The target is a HIT domain-containing protein from Gammaproteobacteria.

Target sequence: MDIILPDHRPEQLEKTFNAIYLYDHPLYSLMAEPTVLPWLLVIPKHPLTDPAYIEKLYGEIHRLIHALQQAGFGPHFNLAKLGNQNPHLHIHIIFRTEADEVWPNPVWCHEPLTRCHQMPLTFRKALGDYFS

Starting binder sequence: ETEEERRQPIPGIAAIPLSLAVWLEYKASGTGSPEEIFRREAAEIAASLVPRNRRIYQEFARPFAEILRRKAQ

Computed backbone of the complex, before any changes:
Amino acid sequence: MDIILPDHRPEQLEKTFNAIYLYDHPLYSLMAEPTVLPWLLVIPKHPLTDPAYIEKLYGEIHRLIHALQQAGFGPHFNLAKLGNQNPHLHIHIIFRTEADEVWPNPVWCHEPLTRCHQMPLTFRKALGDYFS
Amino acid sequence: ETEEERRQPIPGIAAIPLSLAVWLEYKASGTGSPEEIFRREAAEIAASLVPRNRRIYQEFARPFAEILRRKAQ
């Protein structure tokens, strides 16, 4: 079962997901994995059992993806809700190319990925106007 | 962030299409060193950036070169 965090404070999210906080949105919080793969975590604020919320959330997710594609992250992405290891609800957005470290495999089938602490900075720069 | 920094391409993003282009060329040719080609072309991109963006880009570009080396082995 998916766990919804009641508190989306950045420090709590970073502790729970071991990732870097980026932005707040009315429907979700946004975080990034510090890897060379452009990898975002969307942290929903409500359960995925509500169809009205799901429609709004996934609409906003795809709007976000399109903005990132316009910023140059590339046409190919993975969008996935897993939760097999971390039960706190999160949705992955990962931009992929044939040159990436683990192509064509799902990123979860190969560990560890190369870390890149500049990736969150790149997302902040790409999305500054989007979330302003 | 200065006006000049904002006008330049997003630093890390430039490395992604470069690494893909280098990898695809290596797959087609089967020869050469994709790591060395990437490092050379990434250095040209870095030279066109203001110092802050250059540092950010270089931090990004380094692991891409090593990934290409491993993939080519």

None of these binders has been made or tested; all structures and binding effects are predictions.

Q: Is Arg52Ala/Asn53Leu an upgrade over the starting binder?

A: No, it is a large predicted downgrade, and the binder cannot be placed reliably on the target. Both positions lie in the binder's fourth helix, and neither original residue holds a steady target contact, so the contacts do not explain the loss. The starting design stays.

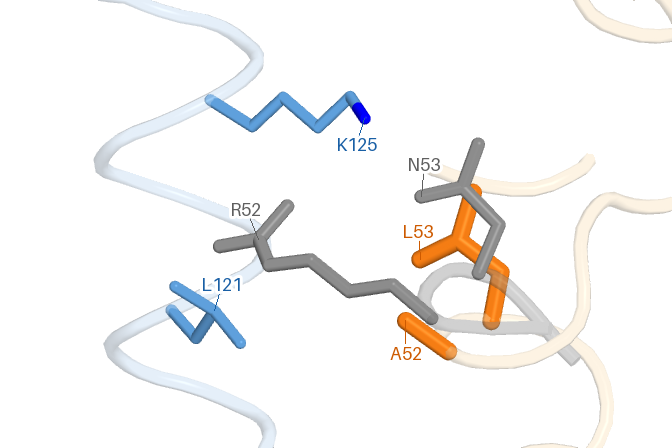
Arg52Ala/Asn53Leu overlaid on the earlier pose near target Leu121 and Lys125, with old side chains gray, new ones orange and target residues blue. Throughout, dashed lines are the polar contacts of just the one model drawn; a bond that most other predictions lack is treated as absent in the text.

Q: Would you keep Ile16Val/Phe60Trp or drop it?

A: Drop it; predicted binding suffers. In the second helix, Ile16 grazes target Pro38 and Thr97, while the shorter valine reaches only Thr97. In the fourth, Phe60 rests against target Cys116, Gln118 and Met119, and tryptophan adds Val36. The larger ring may fit less comfortably despite its reach, but either mutation could be responsible.

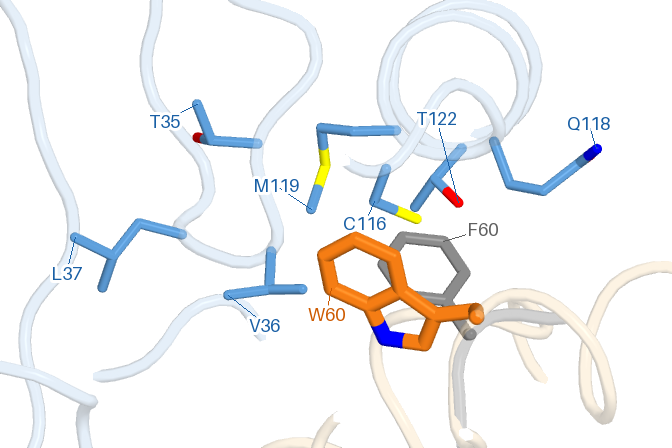
Phe60Trp with target Val36, Cys116, Gln118 and Met119.

Q: How does Glu5Pro compare with the best design so far?

A: It is predicted to underperform badly, with no dependable binding position. Glu5, in the first helix, only brushes target Lys125. Proline removes a favorable charge and lacks the backbone hydrogen that helices use for bonding, so it may disturb this segment.

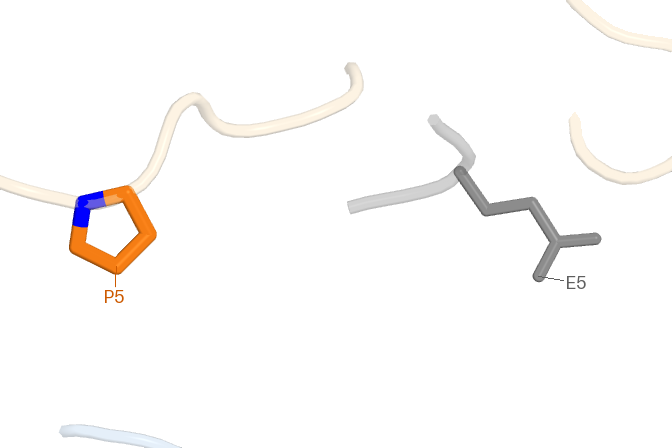
Glu5Pro overlaid on the earlier pose, with no target residue close enough to draw.

Q: I only have budget for improvements. Does Phe64Lys/Ile67Ala qualify?

A: It doesn't; predicted binding falls sharply and the docking becomes uncertain. On the fourth helix, Phe64 skims target Val36, and Ile67 lies against Val36 and Glu101. A charged lysine and a small alanine plausibly leave that nonpolar valine poorly covered.

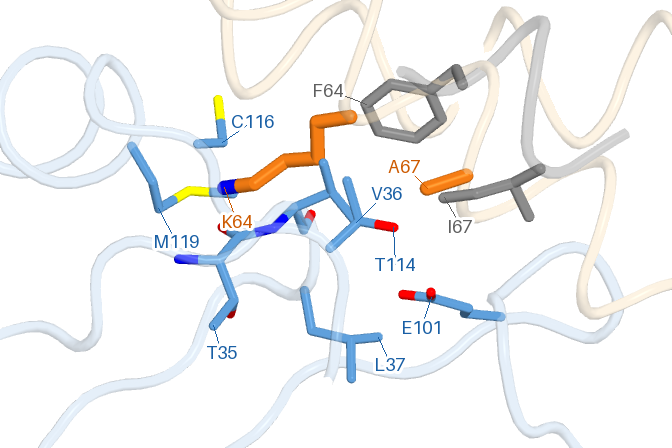
Phe64Lys/Ile67Ala overlaid on the earlier pose near target Val36 and Glu101.

Q: What does Ile10Asp/Ile13Leu do to affinity?

A: It raises predicted affinity, making this the best design so far. In a binder loop, Ile10 sits against target Thr122 and Ala126; aspartate instead lightly meets Thr122 and Lys125, whose positive charge may suit it. In the second helix, Leu13 keeps isoleucine's contacts with target Phe73 and Thr122 but loses Gly72. Elsewhere, binder Trp23 gains a hydrogen bond to the target's Glu98 backbone, and binder Lys71 settles against Asp100. Both mutations carry forward, their contributions unseparated.

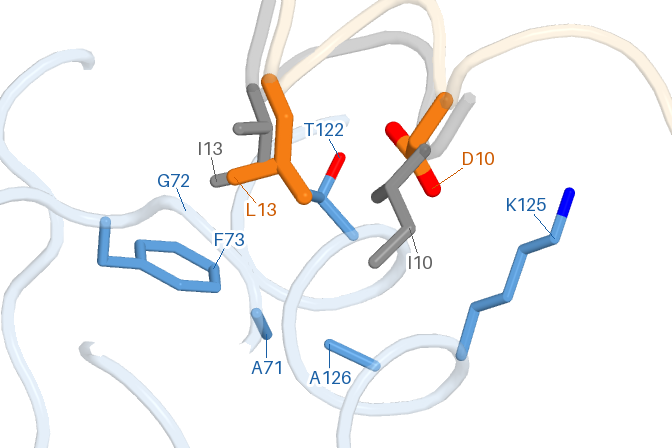
Ile10Asp/Ile13Leu with target Gly72, Phe73, Thr122, Lys125 and Ala126.

Q: Is Glu1Trp/Lys71Tyr an upgrade over the best design so far?

A: No, the prediction is a steep downgrade, without a trustworthy pose. Glu1, at the binder's tip, forms a salt bridge with target Lys125. Lys71, in the fourth helix, hydrogen-bonds to the backbone of target Glu98 and Asp100. Aromatic replacements remove both charges, which probably suit these oppositely charged surroundings.

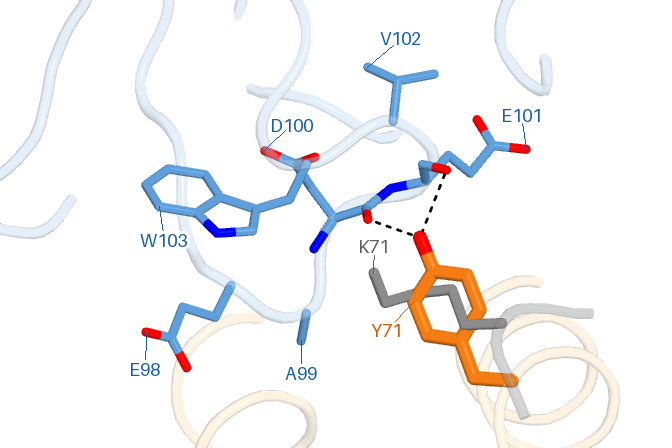
Lys71Tyr with target Glu98, Ala99, Asp100 and Glu101.

Q: Should Ile16Val/Pro63Glu be kept or dropped?

A: Drop it; modelled binding suffers greatly and no clear arrangement emerges. Ile16 lightly touches target Pro38, Phe73, Thr97 and Met119, while Pro63, in the fourth helix, leans on Val36. Putting a charge against that valine may be costly, though the shortened side chain at 16 could contribute.

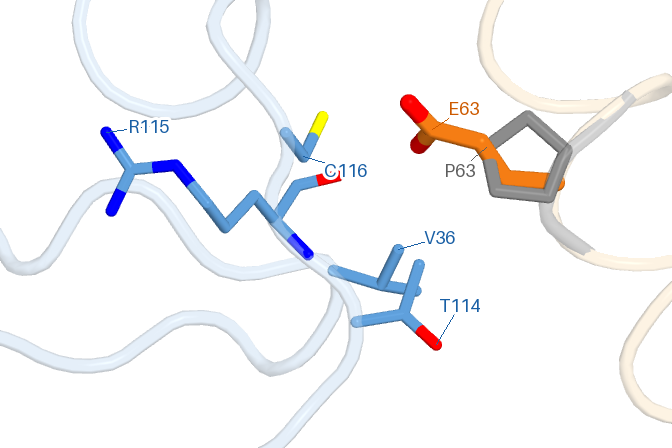
Pro63Glu overlaid on the earlier pose near target Val36 and Cys116.

Q: How does Ile16Met measure up against the best design so far?

A: Its predicted binding is about the same. Flexible methionine trades isoleucine's glancing contacts for firmer ones with target Pro38 and Phe73, giving up Thr97 and Met119. The exchange appears even, and Ile16 stays.

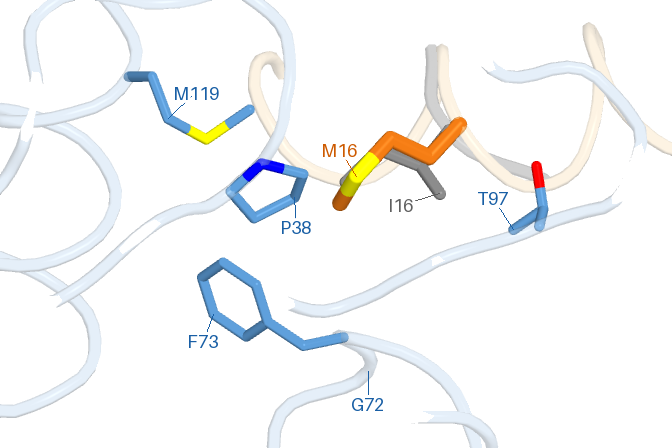
Ile16Met with target Pro38, Phe73, Thr97 and Met119.

Q: If only better binders get funded, does Ile67Leu/Lys71Arg qualify?

A: It doesn't; predicted binding goes far down. Leucine keeps target Glu101 but exchanges Val36 for Asp100. Arginine retains the backbone hydrogen bonds to Glu98 and Asp100 but loses lysine's close fit against Ala99 and Asp100. Both swaps preserve chemical character, so shape seems to matter at one or both positions.

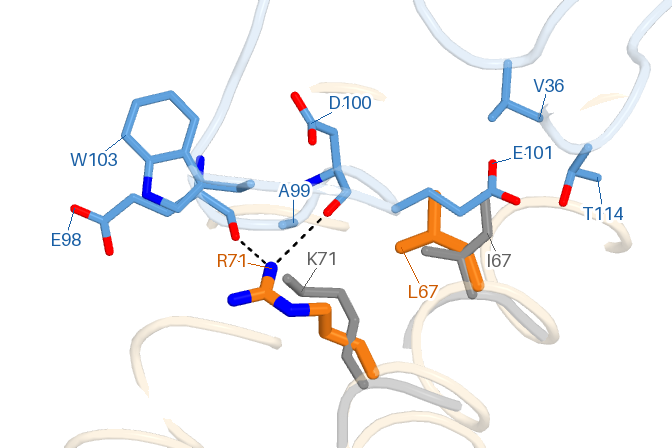
Ile67Leu/Lys71Arg with target Val36 and Glu98 through Glu101.

Q: Tell me what Phe60Trp/Leu68Asp does to affinity.

A: It lowers predicted affinity greatly, leaving the binder's placement unresolved. Tryptophan again enlarges the ring facing target Cys116, Gln118 and Met119. Leu68, in the fourth helix, only grazes target Ala99; an aspartate there may be repelled by that acidic loop or destabilize the binder. Neither effect is isolated.

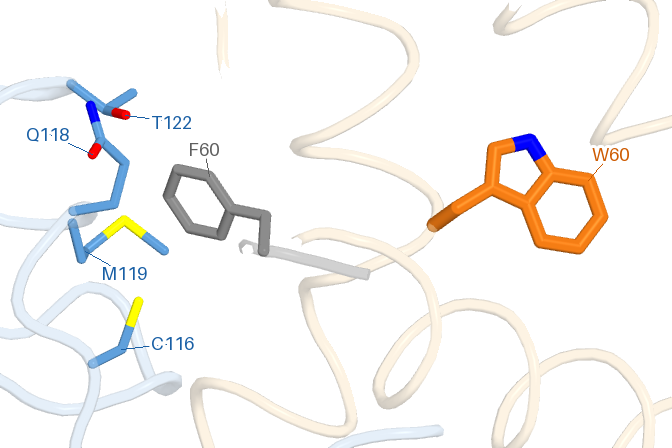
Phe60Trp overlaid on the earlier pose near target Cys116, Gln118 and Met119.

Q: Is Leu24Tyr/Pro63Leu an upgrade for binding?

A: Yes, it is a predicted upgrade, and both mutations join the best design so far. In the second helix, Tyr24 keeps leucine's contact with target Glu98 and adds a hydrogen bond to it. Leu63 covers target Val36, as proline does, and also reaches Cys116. Leucine's nonpolar bulk and ease in helices could both help, but the pair shares the credit.

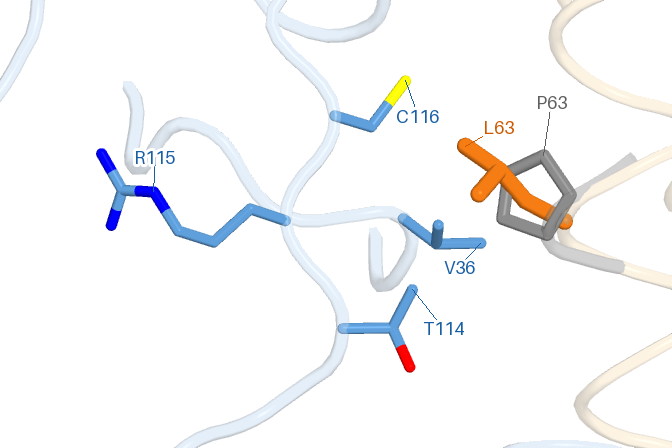
Pro63Leu with target Val36, Thr114, Arg115 and Cys116.

Q: Would you keep Glu59Ser/Leu63His?

A: No; computed binding suffers. On the fourth helix, serine brushes target Gln118 just as glutamate does. His63 retains Val36 and Cys116 and adds Thr114, while binder Lys71 loses its snug fit against Asp100. The more polar histidine may suit this patch less well, or serine may weaken the helix.

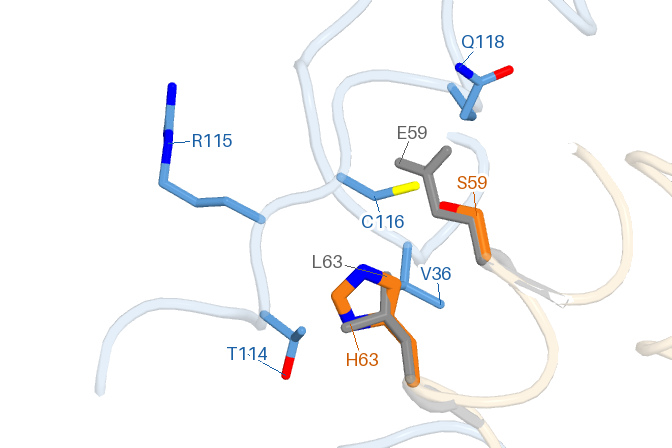
Glu59Ser/Leu63His with target Val36, Thr114, Cys116 and Gln118.

Q: How does Ile67Ala affect the best design so far?

A: The variant is predicted to bind less well. Alanine keeps target Glu101 but cannot reach Val36. Binder Leu63 also loses Val36, and Trp23 loses its hold on Glu98. New contacts from binder Phe64 to Met119, and from Arg70 to the Pro112 backbone, apparently fail to compensate. This single mutation suggests that isoleucine's bulk helps seat the whole binder.

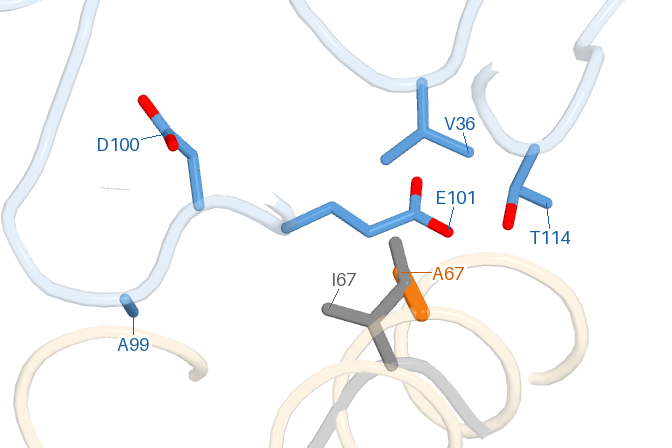
Ile67Ala with target Val36 and Glu101.

Q: On a budget for improvements only, does Pro17Arg qualify?

A: It qualifies; predicted binding goes up, and this becomes the best design so far. Neither residue touches the target steadily, so contacts offer no explanation. Removing a proline from the second helix might steady it, or the positive charge might help at a distance.

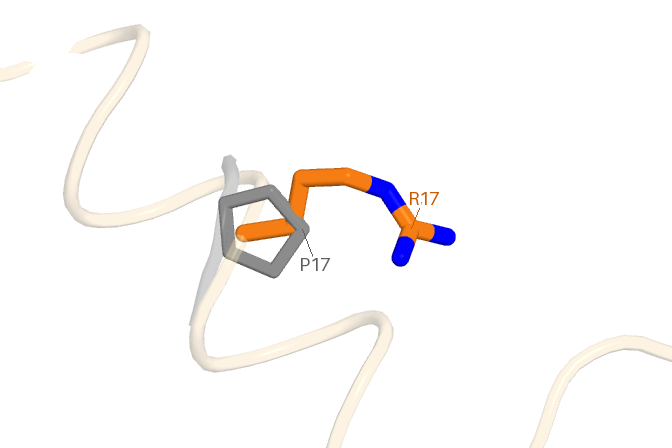
Pro17Arg, with no target residue close enough to draw.

Q: What happens to affinity with Trp23Thr/Lys27His?

A: It is predicted to fall a long way. On the second helix, Thr23 keeps target Ala99 but loses tryptophan's contact and backbone hydrogen bond with Glu98. Shorter, mostly neutral His27 merely grazes Glu98, where lysine forms a salt bridge. Binder Leu20 also slips off Glu98 and Ala99, although Glu59 moves against Gln118. Together, the mutations seem to loosen the grip on this loop.

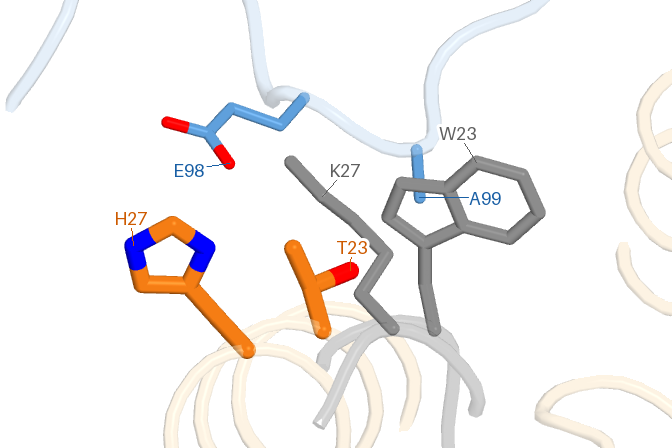
Trp23Thr/Lys27His with target Glu98 and Ala99.

Q: Is Tyr24Leu/Ile56Thr an upgrade over the best design so far?

A: No, the prediction is a sideways move, so neither mutation is kept. Both residues at 24 rest on target Glu98, and tyrosine's hydrogen bond is already absent from the best design so far. In the fourth helix, Thr56 touches target Gln118 more lightly than isoleucine. Unless the effects cancel, both positions have some latitude.

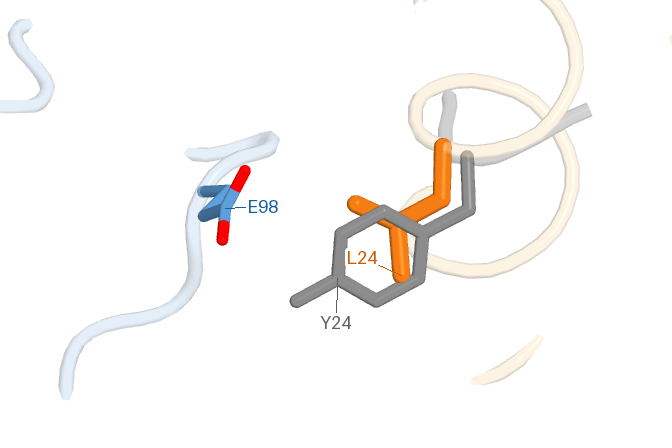
Tyr24Leu with target Glu98.

The best design overall carries Ile10Asp/Ile13Leu/Pro17Arg/Leu24Tyr/Pro63Leu and is predicted to bind far better than the start, with a confidently modelled interface.

Final binder sequence: ETEEERRQPDPGLAAIRLSLAVWYEYKASGTGSPEEIFRREAAEIAASLVPRNRRIYQEFARLFAEILRRKAQ

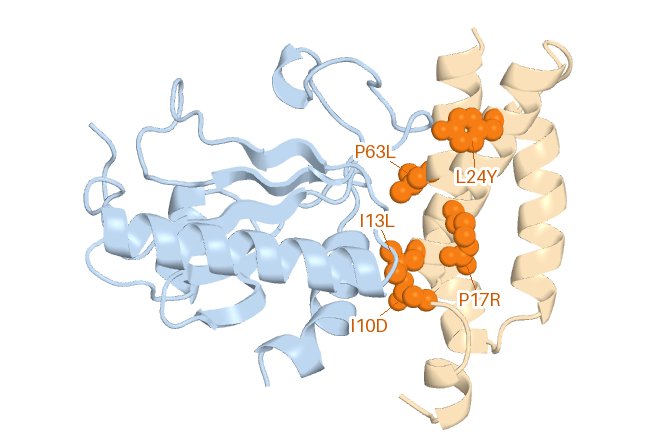
The whole final complex, with the target pale blue, the binder pale orange and mutated side chains as orange spheres.

Q: What does this target want from a binder?

A: The predictions favor a firm hold on the target's acidic loop from Thr97 to Glu101. Binder Leu20, Trp23 and Tyr24 supply bulk, Lys27 and Arg70 form salt bridges with Glu98 and Glu101, and Trp23 and Lys71 hydrogen-bond to the loop's backbone, with Ile67 lying against Glu101.

They also favor nonpolar side chains elsewhere: binder Phe60 against target Cys116, Gln118 and Met119, Leu63 and Phe64 over Val36, and Leu13 against Gly72 and Phe73. Acidic binder residues at 1 and 10 pair with target Lys125, and arginine is preferred to proline at 17.

The predictions disfavor proline at 5 and alanine at 67. With less certainty, because these mutations come in pairs, they argue against polar residues at 63 or 64, tryptophan at 60, valine at 16, aspartate at 68, and replacing Trp23, Lys27 or Lys71.